The target is the bacterial DNA repair protein RadC, or possibly one domain of it: MNASLVHPREMFKSAILNNAASVIVAHQHPSGDITPSMEDINVTKRLVEAGKLLGIEVLDHLVVNSDNSFTSLKERGYI

The starting antibody Fv, numbered sequentially along its heavy (H:) and light (L:) chains, with unprefixed residues reserved for the target, is: VH: QVQLQQSGAELMKPGASVKISCKSTGYTFTSYFMEWIKQRPGHGLEWIGEIYPKRGQPNYNEKFKGKATFTADTSSNTAYMQLSSLTFEDSAVYYCARMNRELKRRALAYWGQGTSVTVSS VL: DIVMTQSPSSLSASLGGRVTITCKASQDIQGWLGWYQHRPGKGPRLLIHYTNKLQPGIPSRFSGGGSGRDYSFNISNLEPEDIATYYCLQLFIGFTFGGGTKLEIK

Computed backbone of the complex, before any changes:
């Protein structure tokens, strides 16, 4: 299982190179706010679709901050 | 069968605090967000906020920060909302509702029966 | 914050008739919208989720549609039990109810 704060294309590249069967994506908002943005939800939708084609399951997308707080898009029903 | 059972009606004085309970049965309490909704006559429905019981993690509508406080007791499968510094504007029916998460099915399919809070001098 | 503008605020219709209620979002909510019925003395009831997906046990005379910012809700063959206030709720980012539509049967 891989977790990353990088661009989605880079995340799948890394997952393929490491033979990962599944991934968790994470990122941080500059403000420290852990509320998912419209772009976060849109990116997650695209990642799930791409993962289906590649055979690499996207298990979750996390919005994190430096205080170890996070929001899970799976727990919130976006995935 | 999913059920959300709320505590009974409350008659309160201005300035007091009240705690409303929402007891869950028929599902894994810790796995779903619990939402809290206010219904004041003439004002429709208003989202107060939510809590994720597994981590005790609340998230509040900015309008209700400082007014509402959410907690969850995982040993009794019960969510709580406390309303502080009550005013006449807090007189309303308050609902708990469970957020769905399955298969991208974000929706409030399960609701408590409501708890009436009346604030009067 | 996403604002939901629901229209009309009230309406009156005849038994067996048809009504349409609309909600307009302040931004694209990508179909993350549901329709709820609130009868006096009862808790709200989910009718439709994700724009047009009818909940189990809800009669097919209820329907929904739309996309982007513009959503609609229809009730056909109105029955006395349909007397209620109806709300849209967006769940794309945060939670915003529409202002509600009070339906009366004349």
């Amino acid at each position: 299982m891989n977790a990353s704060l990088v661009h989605p294309r880079e995340m799948f590249k890394s997952a393929i190179l490491n033979n990962a069967a599944s991934v968790i994506v994470a990122h941080q908002h500059p403000s420290g706010d852990i509320t998912p943005s419209m772009e976060d939800i849109n990116v997650t939708k695209r990642l799930v679709e791409a993962g289906k084609l590649l055979g690499i399951e996207v298990l979750d997308h996390l919005v994190v901050n430096s205080d170890n707080s996070f929001t899970s898009l799976k727990e919130r029903g976006y995935i | 069968q999913v059920q959300l059972q709320q505590s009974g009606a409350e008659l309160m004085k201005p300035g007091a605090s009240v705690k409303i309970s929402c007891k869950s049965t028929g599902y894994t309490f810790t796995s779903y967000f619990m939402e809290w909704i206010k219904q004041r006559p003439g004002h429709g429905l208003e989202w107060i906020g939510e809590i994720y019981p597994k981590r005790g993690q609340p998230n509040y509508n900015e309008k209700f920060k400082g007014k509402a406080t959410f907690t969850a007791d995982t040993s009794s499968n019960t969510a709580y909302m406390q309303l502080s510094s009550l005013t006449f504007e807090d007189s309303a029916v308050y609902y708990c509702a469970r957020m769905n998460r399955e298969l991208k099915r974000r929706a409030l399919a399960y609701w408590g029966q409501g708890t009436s809070v009346t604030v009067s001098s | 914050d996403i604002v939901m503008t629901q229209s009309p605020s009230s309406l009156s219709a005849s038994l067996g008739g048809r009504v349409t209620i609309t909600c307009k979002a302040s931004q694209d909510i990508q179909g993350w919208l549901g329709w709820y019925q609130h009868r006096p003395g009862k808790g709200p009831r989910l009718l439709i989720h994700y724009t047009n997906k009818l909940q189990p046990g809800i009669p097919s005379r209820f329907s929904g549609g739309g996309s982007g910012r513009d959503y609609s809700f229809n009730i056909s063959n109105l029955e006395p039990e349909d007397i209620a206030t109806y709300y849209c709720l967006q769940l794309f980012i945060g939670f915003t109810f529409g202002g509600g539509t009070k339906l009366e049967i004349k």

All structures and effects described here are predictions, and real binding may differ.

## Variant 1

The mutation H:F33Y alters a CDR-H1 ring that rests against the target's helical residues E75 and R76. The variant is expected to be a stronger binder and becomes the running best. Tyrosine keeps the packing against R76 and adds a hydrogen bond to it, so the gain probably comes from the hydroxyl finding a polar partner.

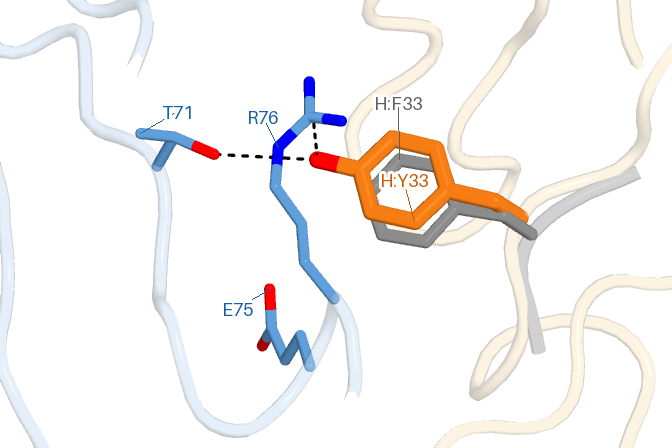
H:F33Y beside T71, E75 and R76, with the old side chain in gray, the new one in orange and target residues in blue. Only one of the repeated predictions is pictured each time, with dashes for its possible hydrogen bonds; the text goes by what most predictions agree on, which may be fewer bonds.

## Variant 2

H:E102G removes a CDR-H3 side chain that only grazes G77 and I79. A weaker binder is expected, and the mutation is set aside. The complex cannot be modelled reliably, and such faint original contacts do not explain the loss.

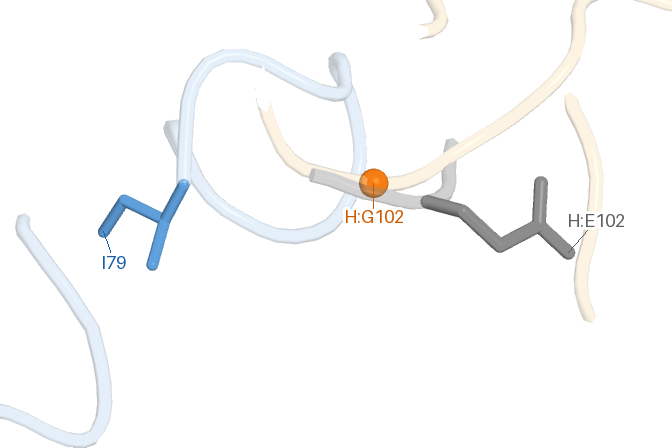
H:E102G near I79.

## Variant 3

H:E102R reverses the charge at the same position, while L:I93Q replaces a CDR-L3 isoleucine lying against M38. Predicted binding is about unchanged, so the running best stays. L:Q93 contacts M38 and I41 and hydrogen bonds to the P36 backbone, while H:R102 merely brushes G77. Elsewhere, L:Q30 gains a hydrogen bond to K45 and H:Y52 loses one to E75. Gains and losses may cancel.

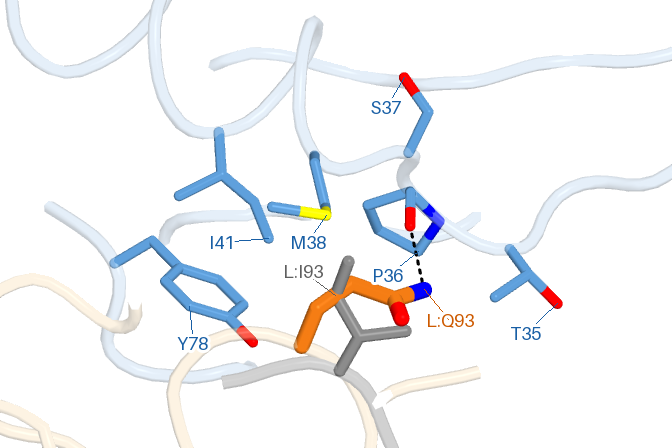
L:I93Q with T35, P36, S37, M38, I41 and Y78.

## Variant 4

H:Y52H replaces a tyrosine that packs against E75 and hydrogen bonds to it, and L:L91R replaces a leucine at the edge of Y78. The variant is expected to bind about as well as the running best and is not kept. The shorter histidine hardly reaches E75, but L:R91 hydrogen bonds to the R76 backbone, and H:Y33 switches its hydrogen bond from R76 to E75. The polar network seems rearranged without being improved.

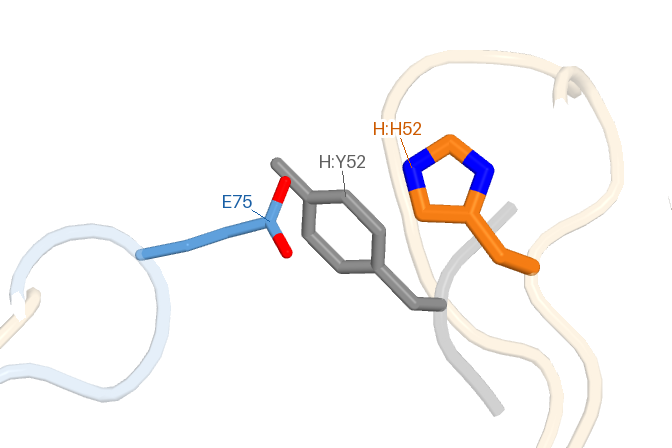
H:Y52H beside E75.

## Variant 5

H:R101M and H:R106I exchange two CDR-H3 arginines for hydrophobic residues. H:R101 leans on E75, while H:R106 lies along R76, G77 and Y78 and hydrogen bonds to the R76 backbone, despite the like charge nearby. The result is expected to be a much weaker binder and is dropped. No dependable binding position emerges. Neither new side chain can donate a hydrogen bond, which may matter here, though their effects cannot be separated.

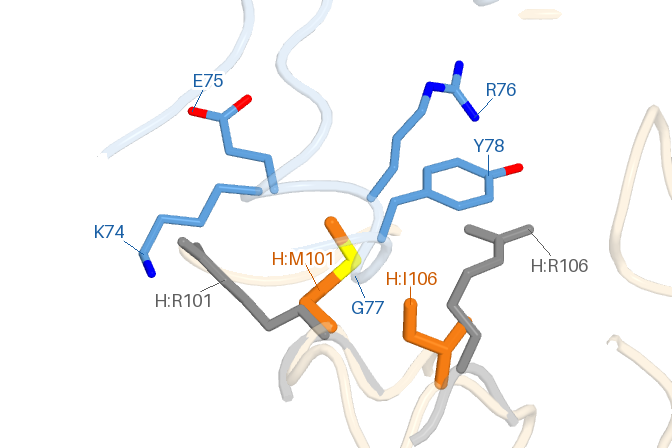
H:R106I and H:R101M with K74, E75, R76, G77 and Y78, the variant laid onto the earlier design's pose.

## Variant 6

H:R106S alone shortens the arginine that spans R76 to Y78. This variant is expected to be a weaker binder, and arginine stays. Its placement on the target is uncertain, but serine is presumably too short to supply the same packing and backbone hydrogen bond. Those contacts appear to outweigh any repulsion from R76.

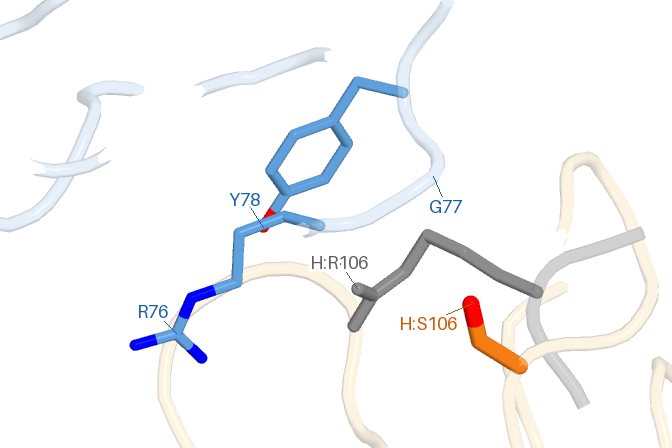
H:R106S with R76, G77 and Y78.

## Variant 7

H:Y33F removes the hydroxyl that bonds to R76. H:R55N replaces an arginine that contacts F70 and forms a salt bridge with E75, and L:I93F enlarges a side chain touching M38. Together they are expected to give a weaker binder, and none is retained. The new contacts cannot be assigned with confidence. Undoing the gain of variant 1 plausibly contributes, as may giving up the salt bridge.

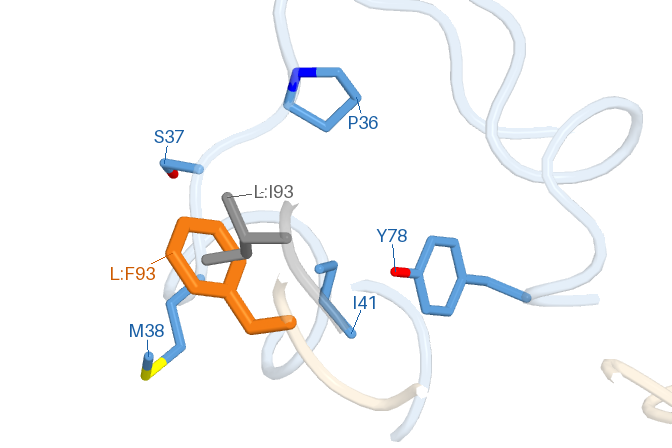
L:I93F with P36, S37, M38, I41 and Y78.

## Variant 8

H:Y33D and H:R55G alter the residues facing R76 and E75. They come with H:E102F, at the fringe of G77 and I79, and H:L103A, which trims a leucine resting on I79. Little change in binding is expected, and the running best stands. The antibody, however, sits differently. H:D33 forms a salt bridge with R76, H:G55 loses touch with the target, and H:A103 meets G77. H:F102 lies against K74 and E75 and bonds to E75 backbone to backbone. A similar outcome in another pose says little about each mutation in the original one.

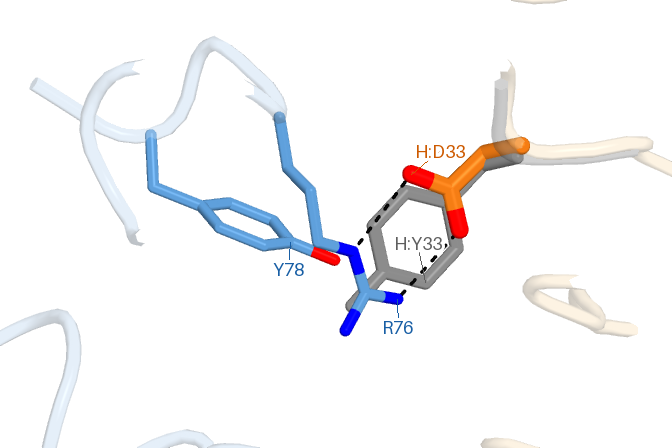
H:Y33D with R76 and Y78, the old binder laid onto the new pose.

## Variant 9

L:Q30N shortens a glutamine hydrogen bonded to N42. L:F92I replaces a ring that contacts M38 and I41, at a position whose backbone bonds to Y78. The pair is expected to make a stronger binder and is carried forward. L:I92 preserves those contacts, while L:N30 only skims N42 and K45. Nearby, L:Q27 reaches M38, L:I93 reaches S37, and the L:L91 backbone bonds to Y78, although H:R106 loses its packing against R76. The smaller side chains may let the light chain settle closer, but neither can be credited alone.

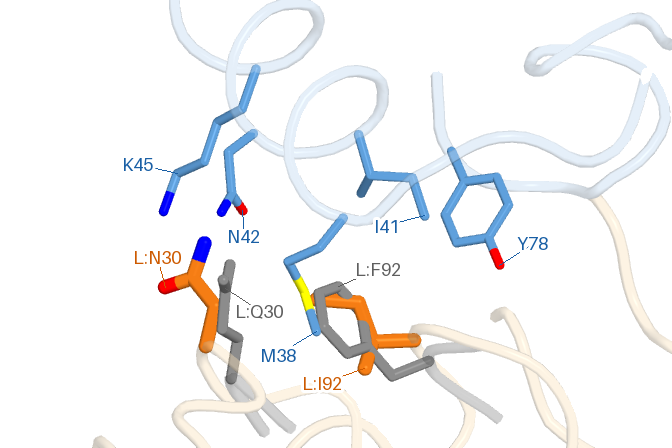
L:F92I and L:Q30N with M38, I41, N42, K45 and Y78.

## Variant 10

H:Y33R replaces the tyrosine bonded to R76, and L:I92V trims the isoleucine against M38 and I41. A much weaker binder is expected, so both are discarded. No convincing complex is predicted. An arginine facing R76 could repel it, and valine may fill the hydrophobic patch less well.

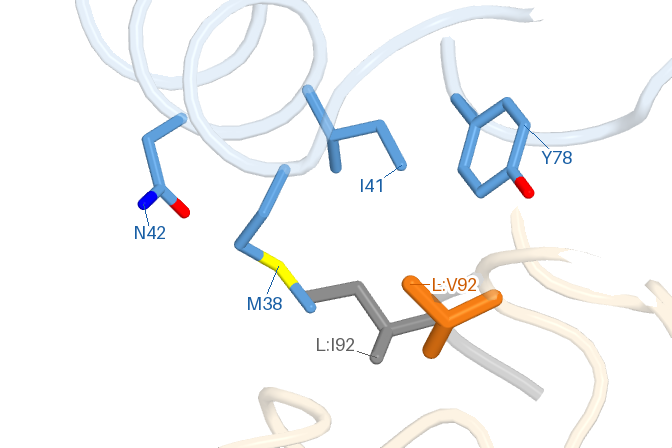
L:I92V with M38, I41, N42 and Y78.

## Variant 11

H:Q57L removes a hydrogen bond donor to the F70 backbone, and H:L103R changes a residue now without a lasting contact. L:W32Y alters the ring against Y78, and L:I93M the side chain against S37, M38 and I41. The variant is expected to be a comparable binder and is not adopted. L:Y32 still meets Y78, and L:M93 keeps S37 and M38. H:L57 grazes I34 and F70, while H:R103 remains unengaged. A new salt bridge from H:K54 to E75 may offset the lost contacts, which include those L:Q27 and L:L91 gained in variant 9.

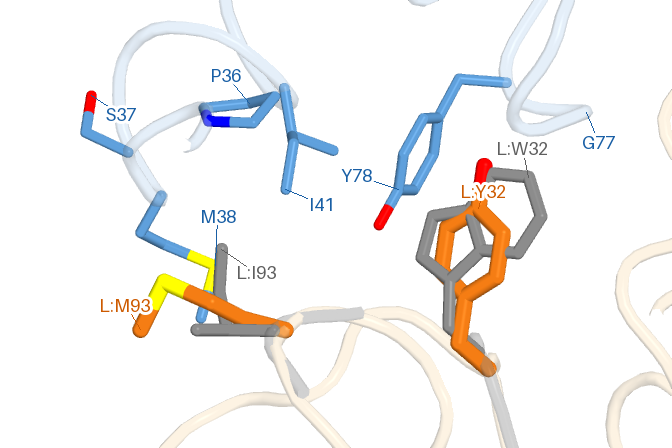
L:I93M and L:W32Y with P36, S37, M38, I41, G77 and Y78.

## Variant 12

H:Y33W and H:R101N change residues against R76 and E75, respectively. L:Q27K changes one against M38, and L:I92K one against M38 and I41. This combination is expected to be a weaker binder and is left behind. H:W33 touches R76 without the hydrogen bond, and L:K27 largely withdraws from M38. Yet H:N101 bonds to the E75 backbone, and L:K92 keeps the old contacts while bonding to N42. Added hydrogen bonds evidently do not ensure a gain, perhaps because a charge now lies on a hydrophobic patch.

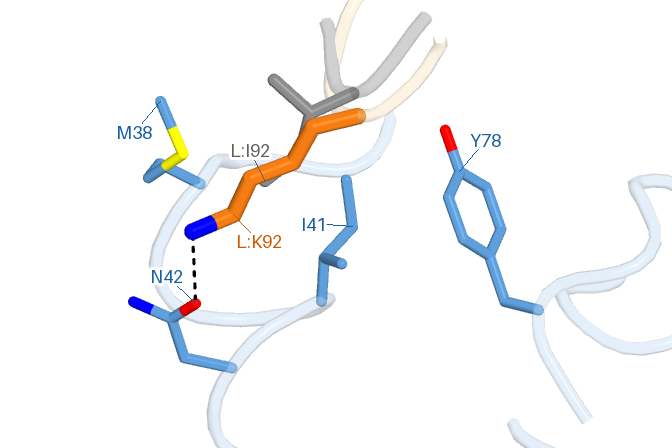
L:I92K with M38, I41, N42 and Y78.

## Variant 13

H:Y33H, H:Y52L and H:R55P replace the residues that hydrogen bond to R76, hydrogen bond to E75 and form a salt bridge with E75, respectively. L:I92L reshapes the side chain against M38 and I41. The variant is expected to be a far weaker binder, leaving the running best in place. Its binding position is unresolved. Disturbing so much of the polar network together is a likely cause, and L:I92L cannot be judged separately.

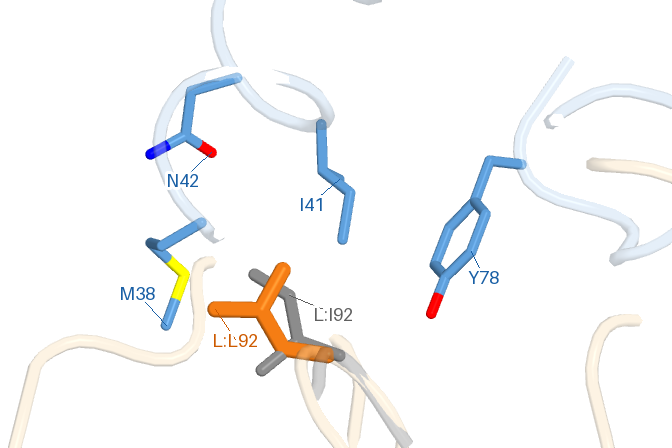
L:I92L with M38, I41, N42 and Y78, the variant laid onto the earlier design's pose.

## Variant 14

H:Y33F and H:Y52F remove the hydroxyls bonded to R76 and E75, and H:R101F replaces the arginine against E75. These mutations are expected to yield a much weaker binder and are rejected. Although no trustworthy structure results, the chemistry suggests a reason: phenylalanines could cover the charged pair without offering it polar partners.

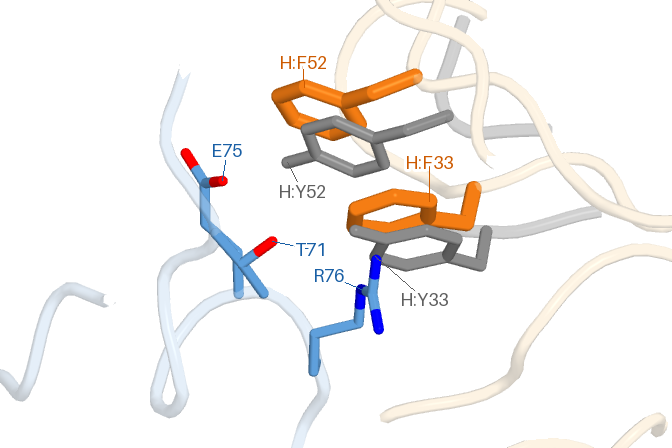
H:Y33F and H:Y52F with T71, E75 and R76.

## Variant 15

H:R101K changes the basic residue beside E75, L:D28A removes an aspartate grazing M38, and L:I92N replaces the isoleucine against M38 and I41. Here a far weaker binder is expected, and the running best is unchanged. The new contacts are uncertain. Asparagine seems poorly suited to the hydrophobic patch, though lysine may also be an imperfect substitute for arginine.

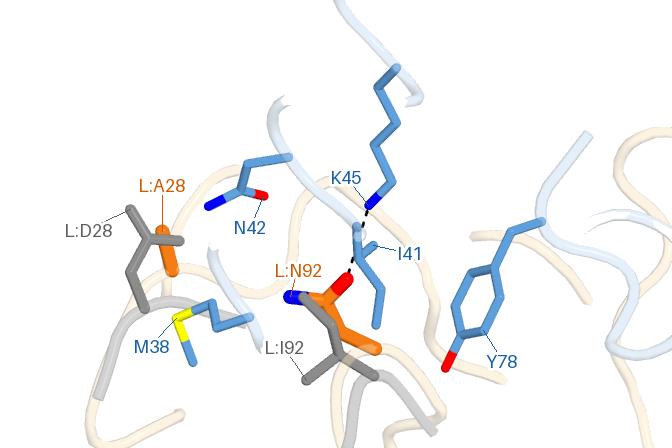
L:I92N and L:D28A with M38, I41, N42, K45 and Y78.

## Variant 16

H:Q57L replaces the glutamine bonded to the F70 backbone, and H:M99L a methionine just touching R76. H:E102G and H:L103G remove adjacent side chains that have no persistent target contact. The variant is expected to be a stronger binder and becomes the running best. Both glycines form backbone hydrogen bonds with the backbone of G77 and I79, and H:R101 shifts from E75 to G77 and the K74 backbone. H:L57 makes no lasting contact, H:L99 still grazes R76, and H:Y52 loses its hydrogen bond to E75.

Paired glycines may let CDR-H3 fit closely along the target's terminal loop, though no variant isolates the pair. H:E102G alone is unfavorable in variant 2, so its effect appears to depend on the surrounding sequence.

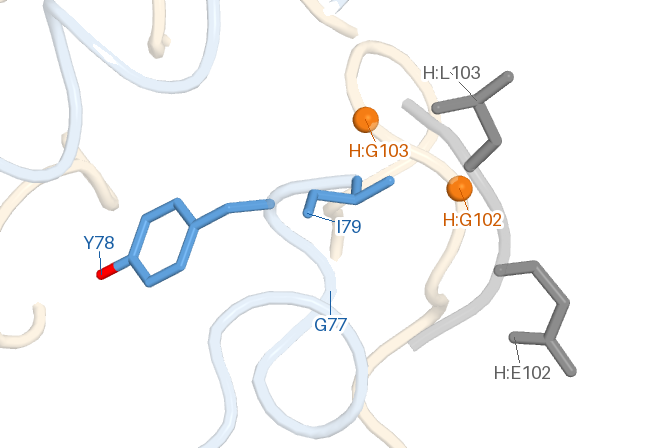
H:L103G and H:E102G with G77, Y78 and I79.

## Variant 17

H:S31D, H:P58T and L:G31D change positions in CDR-H1, CDR-H2 and CDR-L1 that have no consistent contact with the target. A stronger binder is expected, and all are kept. Only L:D31 reaches the target, lightly touching K45, while H:Y52 regains its hydrogen bond to E75 and H:R101 its packing there. Attraction to K45 or subtle loop shifts may help, but the contacts do not settle the cause.

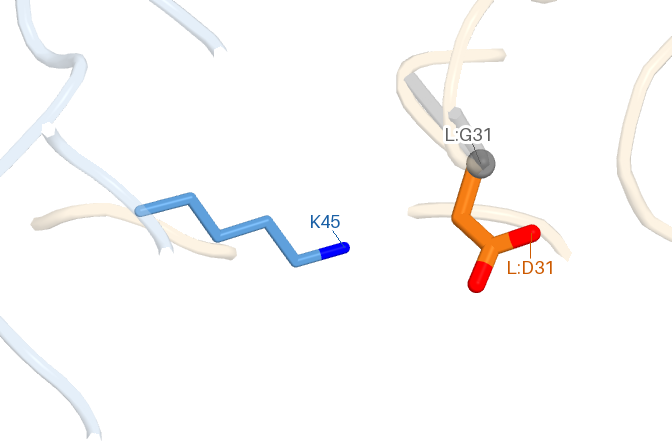
L:G31D near K45.

## The resulting design

The overall best is variant 17, which accumulates the mutations of variants 1, 9, 16 and 17: VH: QVQLQQSGAELMKPGASVKISCKSTGYTFTDYYMEWIKQRPGHGLEWIGEIYPKRGLTNYNEKFKGKATFTADTSSNTAYMQLSSLTFEDSAVYYCARLNRGGKRRALAYWGQGTSVTVSS VL: DIVMTQSPSSLSASLGGRVTITCKASQDINDWLGWYQHRPGKGPRLLIHYTNKLQPGIPSRFSGGGSGRDYSFNISNLEPEDIATYYCLQLIIGFTFGGGTKLEIK

It is expected to be a much stronger binder than the starting antibody, although its interface is predicted with only moderate confidence.

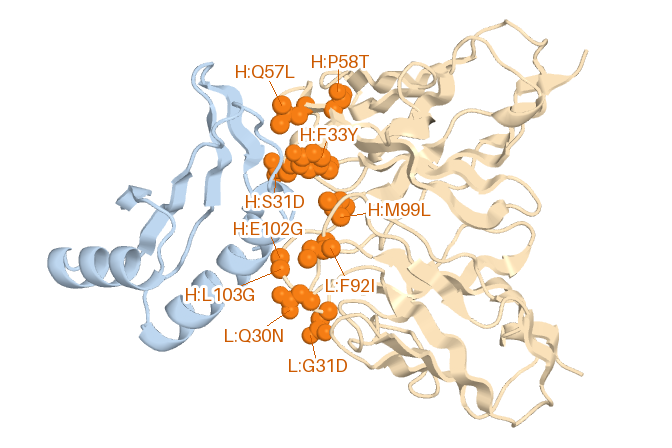
The final complex, with the target in pale blue, the binder in pale orange and side chains that differ from the start as orange spheres.

## What the target favors

Around E75 and R76, the predictions favor polar and complementary charged partners. H:E50 pairs with R76 and H:R55 with E75, supported by H:Y52 and H:R101. Tyrosine is preferred to phenylalanine at H:33, although the final model shows it packing against the pair without its earlier hydrogen bond.

Along R76 to I79, the predictions favor hydrogen bonds to the target's backbone. These come from the long arginine at H:106 and from the backbones of H:G102, H:G103 and L:I92, while the aromatic L:W32 rests against Y78.

M38 and I41 are well served by isoleucines at L:92 and L:93, with L:93 appearing the more tolerant position. Beside them, N42 and K45 take polar partners: L:N30 hydrogen bonds to both, and L:Y50 to K45.

The predictions argue against shortening H:R106 or introducing H:G102 on its own. With less certainty, since the mutations come in groups, they also discourage stripping several polar groups from around E75 and R76, placing a positive charge at H:33, or making L:92 polar or charged.